A helical minibinder against a Sulfurovum peptidylprolyl isomerase

The target, a peptidylprolyl isomerase from Sulfurovum or possibly one domain of it, had this sequence: MKKSLLIATLSVLLSTSIYADSVVGSVNGMPIYKSEAENAVKMLTGGKQTYDNLTAEQKKGVVSIIAPSKLIAKSAKSDLSQKEQDAALSAFWMQKKASSMSVSDSEAKAVYEKLKAASKEQSKVPDFEKVKESIKMRIRQDKVIKSLMQNAKVVVN

The starting design was a minibinder of 65 residues: SDDDDDDELEELKKEMTTIYLKILEAIEEATKKIKEEGAGSAAALQALPFFLFFLHQAFWGFIDS

The predicted pose of the binder on its target:
Amino acid sequence: MKKSLLIATLSVLLSTSIYADSVVGSVNGMPIYKSEAENAVKMLTGGKQTYDNLTAEQKKGVVSIIAPSKLIAKSAKSDLSQKEQDAALSAFWMQKKASSMSVSDSEAKAVYEKLKAASKEQSKVPDFEKVKESIKMRIRQDKVIKSLMQNAKVVVN
Amino acid sequence: SDDDDDDELEELKKEMTTIYLKILEAIEEATKKIKEEGAGSAAALQALPFFLFFLHQAFWGFIDS
């Protein structure tokens, strides 16, 4: 598993697990918390180890894997505009929320048939089974948006 | 009255719908290969939902305009 993959995954875990906990290291004065280290160890070992059970050298390795993600996060917060940060948070939150929504094959098939009927060359469109999961994801996202909009007060000036 | 812009827009929507479905197929095929071969980075798998989200928003926004 490549370091860039681990860094992206660890960043996601860190954003969801911030509570009062101890510091196990730092990078440029930014603390690396034990909860971050435990999440990293859980991912790296498939849950077979805890951070506290690691050797000192292994603990250094874990901290060294987390450190780049802390630097990247700091740079992102400093360099990205508020619009860019909002877009990233919106996309990530939507992914997480939509993954818990259920969609039946019949719902997805109905959307597929409408898209196929609206396509230019129906004989050249992919079969339903080739696009089913992507269509389900679209429907999940639509359900999340509709749920948010049900309770929204929209004002135009 | 006859409006060439409306005809062109409708034809473009048909073309974009065909392209959209082909893109979805390509994404599902790539995702399947990454999972089956174990050759993909998890970064690629994590980025795919972001791409899909923006693709869905753009396509359906255009079609519904």

The binder met the site with two helices. The first lay along the target's Leu115, the loop around Lys120 to Pro126, and the helical stretch from Lys130 to Ser134. The second, rich in aromatic residues, faced the target's Ala91, Phe92, Met94 and Gln95 and reached across to Arg138 and Leu115.

Nothing here was measured: the structures were predicted, and each effect on binding was judged from a model's scoring of the interface. Every trial changed binder residues in the best design so far, called the parent.

Trial 1. Leu24 to Ile with Glu28 to Lys was predicted to destabilize the complex greatly. In the parent's first helix, Leu24 rested against the target's Val131 and Ser134, while Glu28 hydrogen bonded to the target backbone from Lys132 to Ser134. The variant could not be placed reliably. Lysine cannot accept hydrogen bonds as a carboxylate does, and isoleucine branches closer to the backbone than leucine, so either change could have been responsible.

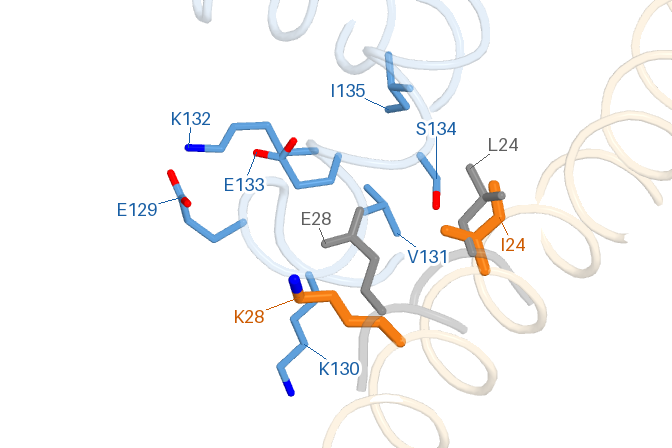
Glu28 to Lys and Leu24 to Ile near target residues Glu129 to Ile135, with old side chains gray, new ones orange and the target's residues blue. Throughout, dashed lines are the polar contacts of just the one model drawn; the description keeps to bonds found in a majority of the models.

Trial 2. Lys22 to Tyr with Leu24 to Phe was far inferior by the score. Lys22 had lain against the target's Lys124 and Pro126, and Leu24 against Val131 and Ser134. With aromatic rings at both positions, the model found no dependable binding arrangement. Crowding was a plausible cause, although it could not be assigned to either ring.

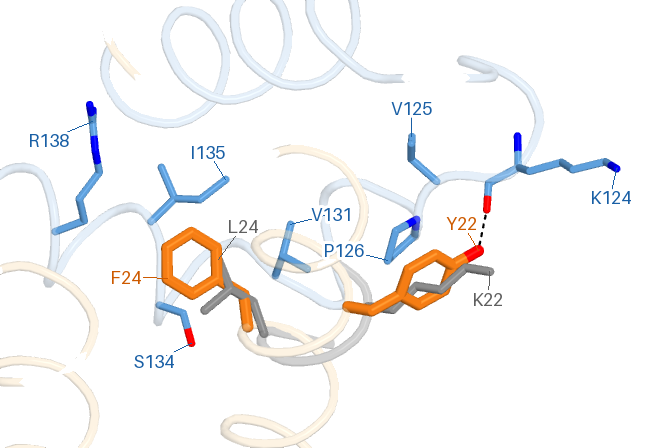
Leu24 to Phe and Lys22 to Tyr beside the target's Lys124, Pro126, Val131 and Ser134.

Trial 3. Ser41 to Val was predicted to destabilize the complex severely. Ser41, at the beginning of the second helix, had no steady contact with the target, yet the variant's placement became uncertain. Interface contacts did not explain this; a branched side chain may have suited the start of the helix poorly.

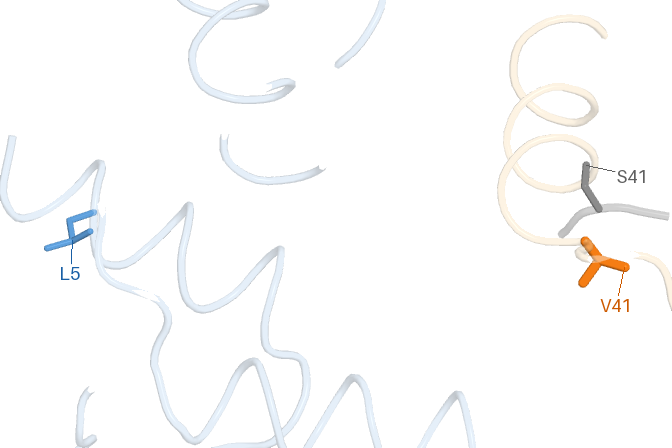
Ser41 to Val, shown with the target's Leu5.

Trial 4. Glu25 to Gln with Ala43 to Phe left the score essentially level, and the parent was kept. Gln25 met the target's Pro126 and Lys130 as the glutamate had, which suggested that this contact did not depend on charge. Position 43, in the second helix, stayed clear of the target. Elsewhere, the binder's Lys14 gained contact with Ser119 and its Glu11 lost packing against Lys120.

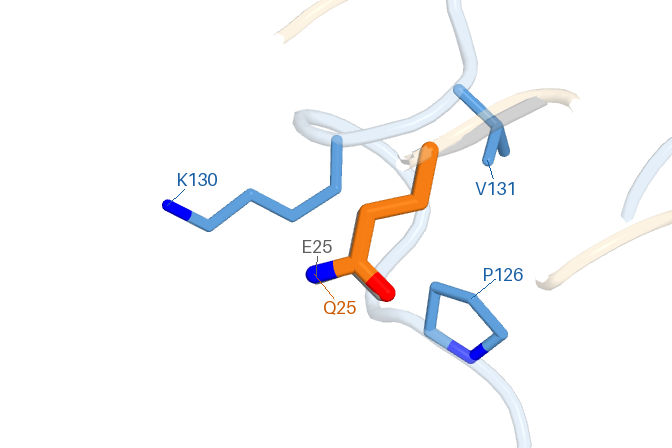
Glu25 to Gln beside the target's Pro126, Lys130 and Val131.

Trial 5. Ser41 to Gly made no appreciable difference to the score and was not retained. Neither residue engaged the target steadily. Since the side chain could be removed altogether, the earlier result with valine probably reflected added bulk or branching more than loss of the serine hydroxyl.

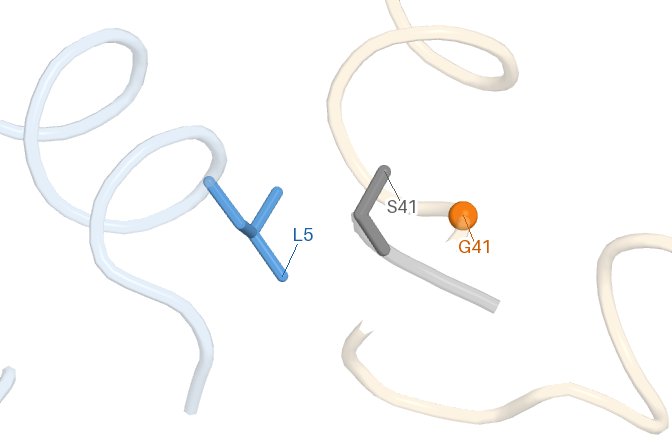
Ser41 to Gly, shown with the target's Leu5.

Trial 6. Leu24 to Trp gave a design far inferior by the score. The leucine's fit against the target's Val131 and Ser134 gave way to a complex with no trustworthy geometry. This change stood alone, so it implicated position 24 directly. The space probably could not hold an indole, and the similar outcomes of the variants containing Ile or Phe were consistent with a preference for leucine's shape.

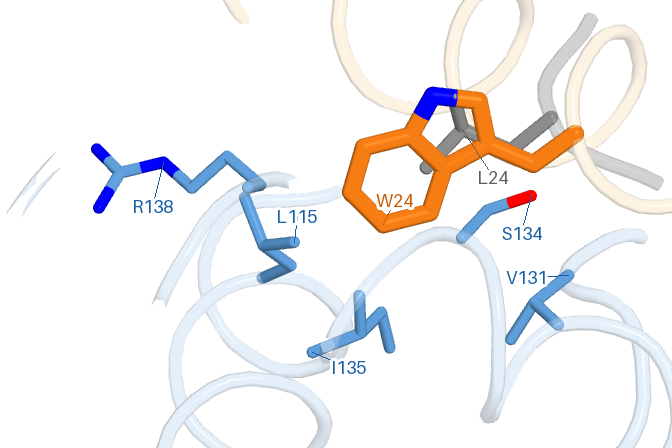
Leu24 to Trp among the target's Leu115, Val131, Ser134, Ile135 and Arg138.

Trial 7. Lys14 to Glu was neutral by the score, leaving the parent in place. Both residues, in the first helix, lay against the target's Lys120 and formed a backbone-to-backbone hydrogen bond with it. Such a bond requires no particular side chain, which may explain why reversing the charge mattered so little.

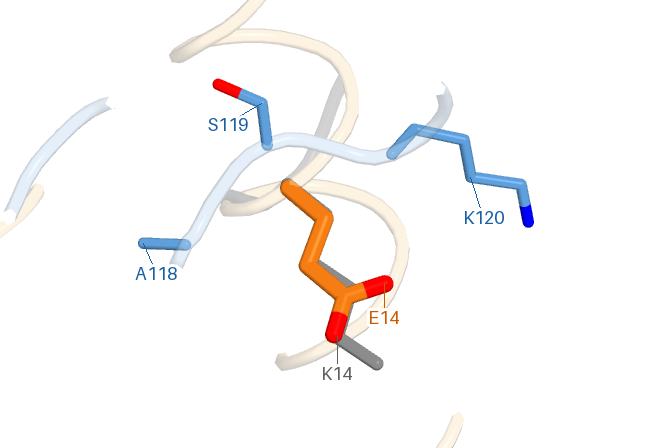
Lys14 to Glu beside the target's Ala118, Ser119 and Lys120.

Trial 8. Glu28 to Asp was predicted to leave the stability of the complex about the same, and the parent stood. The shorter acid still hydrogen bonded to the target's Ser134 and to the backbone of Glu133 and Ser134, though no longer to that of Lys132. Backbone NH groups near the start of a helix are natural partners for a carboxylate, and either acid appeared able to reach them.

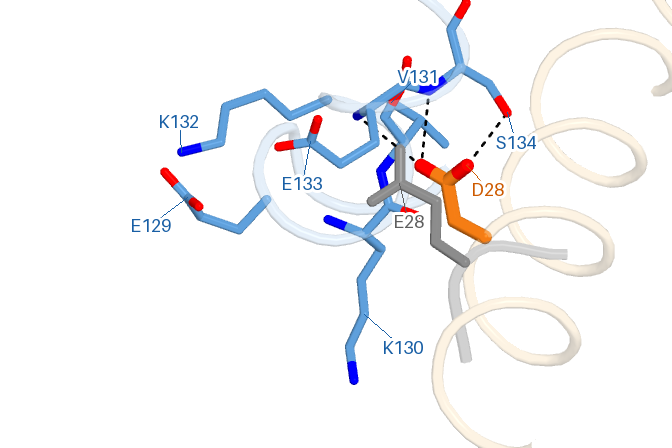
Glu28 to Asp beside target residues Glu129 to Ser134.

Trial 9. His56 to Asn was predicted to stabilize the complex, and the variant became the parent. In the second helix, His56 had touched the target's Arg138 and hydrogen bonded to the backbone of Ser134. Asn56 kept the Arg138 contact but bonded to Gln141 instead, and the binder's Leu52 came against Met137. The smaller amide, able both to donate and to accept hydrogen bonds, may have let the helix seat more closely.

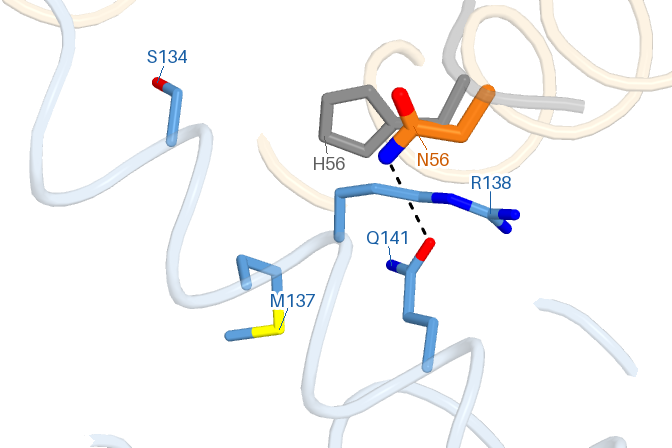
His56 to Asn among the target's Ser134, Met137, Arg138 and Gln141.

Trial 10. Phe50 to Ala with Phe59 to Lys was far inferior to the new parent by the score. Phe50 had covered the target's Ala88 and Ala91, and Phe59 had met Leu115. Without these rings on its second helix, the binder had no well-defined position. Losing nonpolar surface and placing a charge beside a leucine were both plausible costs, but the trial did not separate them.

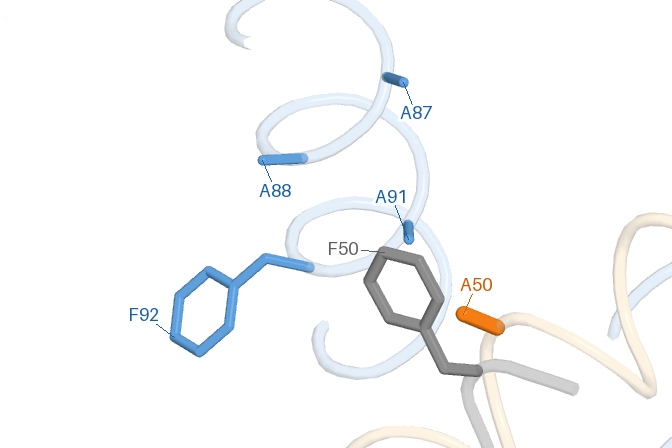
Phe50 to Ala beside the target's Ala87, Ala88, Ala91 and Phe92.

Trial 11. Glu28 to Asp with Phe50 to Ile was superior by the score, and both changes were carried forward. Asp28 kept the glutamate's hydrogen bonds, this time including the one to the target's Lys132 backbone. Ile50 only grazed Ala91 and Phe92, where the phenylalanine had sat firmly against Ala88 and Ala91, while the binder's Leu52 gained contact with Ser134. Asp28 alone had been neutral in an earlier parent, which hinted at a role for Ile50, but the two could have acted together.

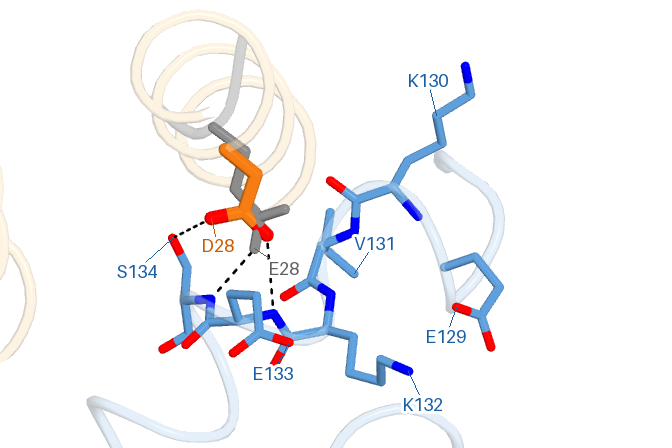
Glu28 to Asp, shown with the target's Lys130, Val131, Lys132, Glu133 and Ser134.

Trial 12. Glu11 to Gly with Ala39 to Lys scored on a par with the parent and was set aside. The first change removed a salt bridge to the target's Lys120. The second, in the loop between the binder's helices, removed a faint contact with the target's Leu44. The binder's Phe54 meanwhile reached Ala87. The salt bridge appeared dispensable, as exposed ion pairs often are, unless its loss was offset.

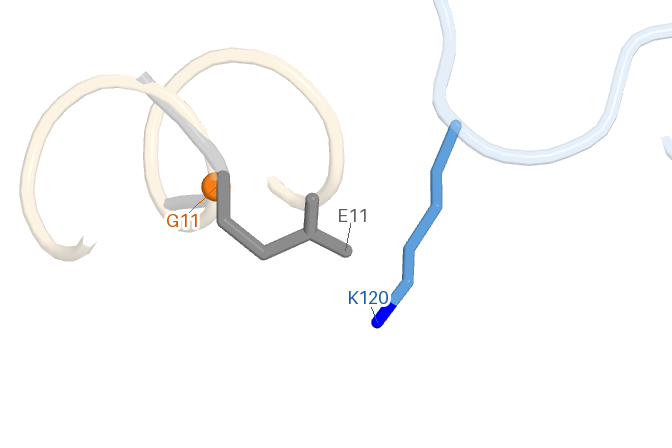
Glu11 to Gly beside the target's Lys120.

Trial 13. Phe53 to His with Phe59 to Ile was predicted to destabilize the complex markedly. Phe53 had spanned the target's Ser90, Ala91, Met94 and Gln141, whereas the smaller, more polar histidine reached only Ala91 and Met94. Ile59 failed to hold the contact with Leu115, and the binder's Tyr20 lost that residue too. Two patches thus lost nonpolar cover at once, and either could have driven the decline.

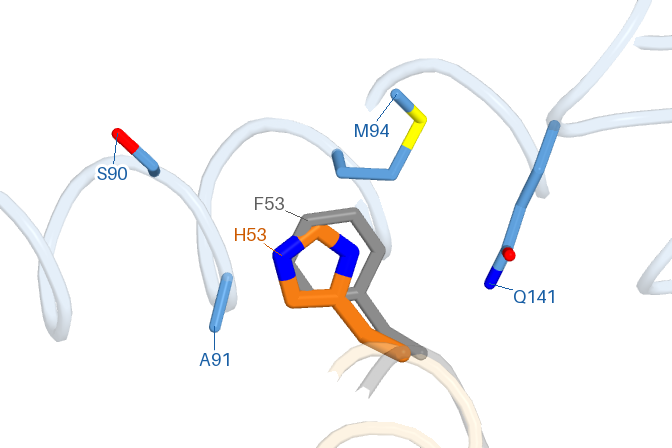
Phe53 to His beside the target's Ser90, Ala91, Met94 and Gln141.

Trial 14. Thr17 to Tyr with Gly40 to Ser proved inferior by the score. Tyr17 met the same target residues as the threonine: Leu115, Ala118 and Ser119. In the binder's loop, Ser40 gave up a marginal contact with the target's Leu44. Packing was also lost between the binder's Glu11 and Lys120, and between its Phe59 and Leu115. The larger ring may have shifted the helices, or the loop may have needed glycine's flexibility.

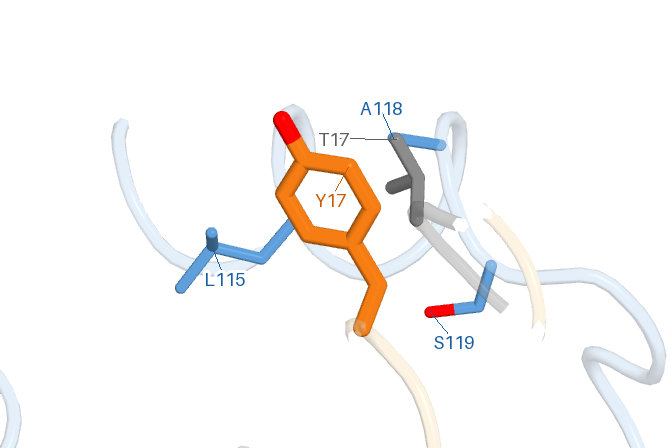
Thr17 to Tyr beside the target's Leu115, Ala118 and Ser119.

Trial 15. Phe54 to Gln was predicted to destabilize the complex. The phenylalanine, on the second helix, had lain against the target's Ala91, and the glutamine found no lasting partner. An alanine methyl group offers an amide nothing to hydrogen bond with, so the loss of nonpolar contact was the likely cost.

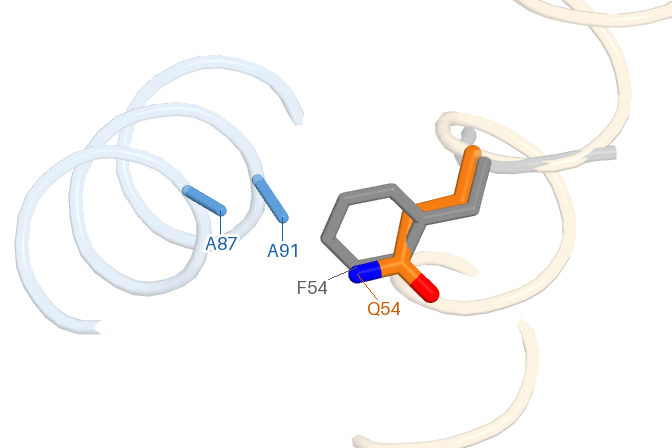
Phe54 to Gln beside the target's Ala87 and Ala91.

Trial 16. Glu15 to Arg with Gln46 to Leu was inferior to the parent by the score. Glu15, in the first helix, had formed a salt bridge with the target's Lys120, which the like-charged arginine only brushed. Leu46, in the second helix, touched Phe92 just as the glutamine had. The charge reversal offered the more evident explanation, but it was not tested alone.

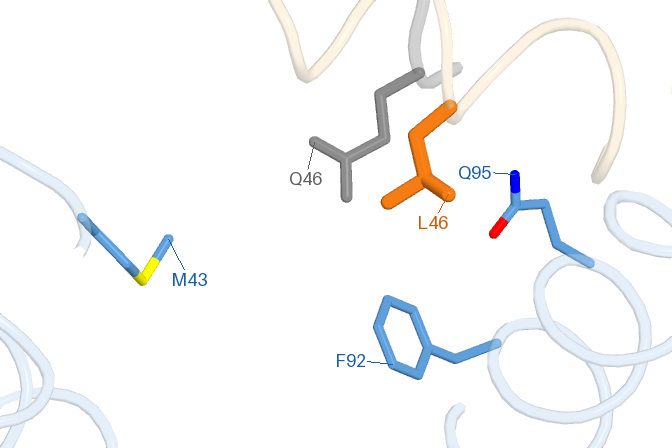
Gln46 to Leu near the target's Met43, Phe92 and Gln95.

Trial 17. Pro49 to Asn with Phe53 to Trp was predicted to stabilize the complex, and this variant replaced the parent. Trp53 kept the target's Ala91, Met94 and Gln141, gave up Ser90 and extended to Ile145. Asn49 made only light contact with Gln95 and Met137, where the proline had rested against Gln95. The binder's Asp28 also came against Lys130. The indole may have filled the space between two target helices better, while removing proline may have relaxed the binder's helix; their shares were unresolved.

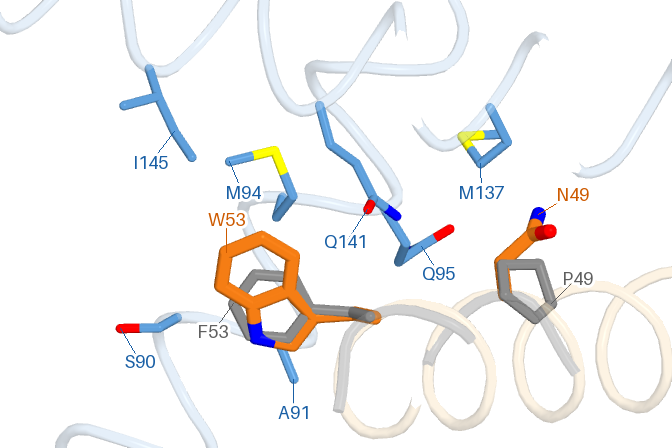
Phe53 to Trp and Pro49 to Asn among the target's Ala91, Met94, Gln95, Met137, Gln141 and Ile145.

Trial 18. Ile50 to Trp with Trp53 to Tyr was far inferior by the score. In this parent Ile50 touched the target's Ala91 and Gln95, but the bulkier tryptophan retained only Ala91. Tyr53 kept Gln141 and lost Ala91, Met94 and Ile145. Either a crowded position 50 or a smaller, more polar ring at 53 could have drawn the helix off this nonpolar surface.

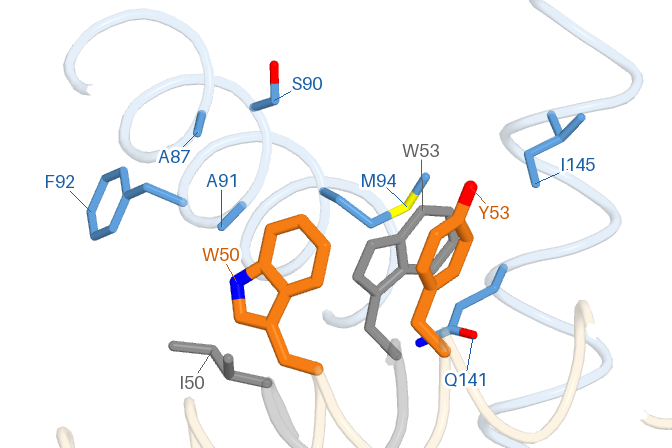
Trp53 to Tyr and Ile50 to Trp near the target's Ala91, Phe92, Met94, Gln141 and Ile145.

Trial 19. Asn56 to Glu was predicted to destabilize the complex strongly. Glu56 still touched the target's Arg138, but it formed no salt bridge there and lost the hydrogen bond to Gln141. Firmer contact between the binder's Asn49 and Gln95 did not compensate. Given the ordering of Asn above His and Glu, the position seemed to suit a short neutral amide, perhaps because a charge would be partly buried without a well-aligned partner.

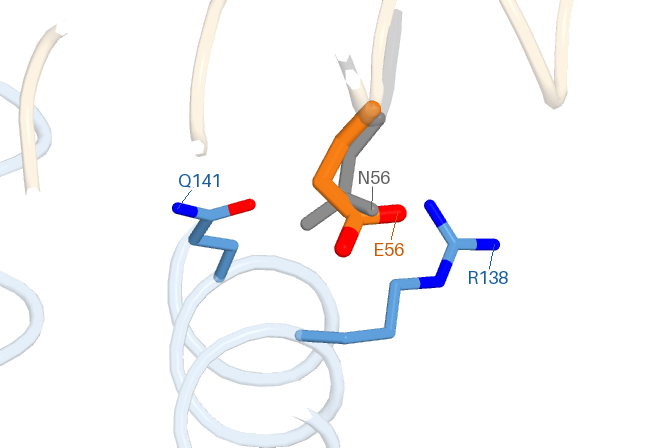
Asn56 to Glu beside the target's Arg138 and Gln141.

The best design overall came from trial 17 and had this sequence: SDDDDDDELEELKKEMTTIYLKILEAIDEATKKIKEEGAGSAAALQALNIFLWFLNQAFWGFIDS

It carried Glu28 to Asp, Pro49 to Asn, Phe50 to Ile, Phe53 to Trp and His56 to Asn. It was far superior to the starting design by the score, and its interface was predicted with confidence.

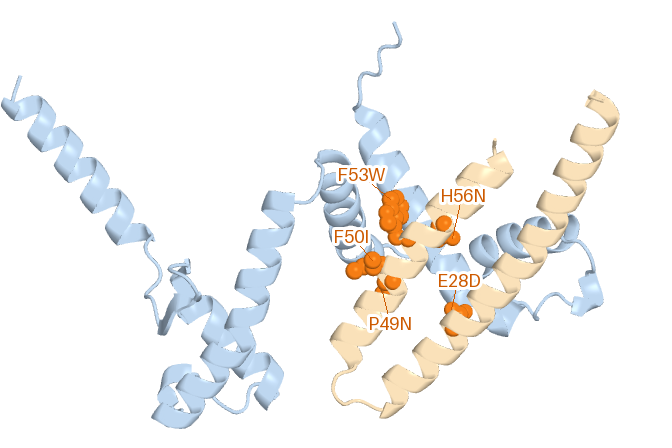
The final complex, with the target pale blue, the binder pale orange and the side chains that differ from the start as orange spheres.

On the binder's first helix, the predictions favored leucine at 24 against the target's Val131 and Ser134, and an acid of either length at 28 to meet the backbone from Lys132 to Ser134. The better designs also kept Thr17, Tyr20 and Leu21 around the target's Leu115, and Glu15 near Lys120, although none of these was tested alone. Positions 11, 14 and 25 appeared more forgiving.

On the second helix, the predictions favored nonpolar cover for the target's Ala91, Met94, Ile145 and Leu115. The best combination supplied it with isoleucine at 50, tryptophan at 53, phenylalanine at 54 and 59, and the unchanged Trp60. Beside these, position 56 was best served by a small neutral amide that could hydrogen bond to the target's Gln141.

The predictions argued most directly against tryptophan at binder position 24, valine at 41, glutamine at 54 and glutamate at 56, despite the nearby target arginine. Paired changes added less certain warnings against a positive charge at 15 or 28, a bulky ring at 17 or 50, a smaller polar ring at 53, and loss of the aromatic side chain at 59.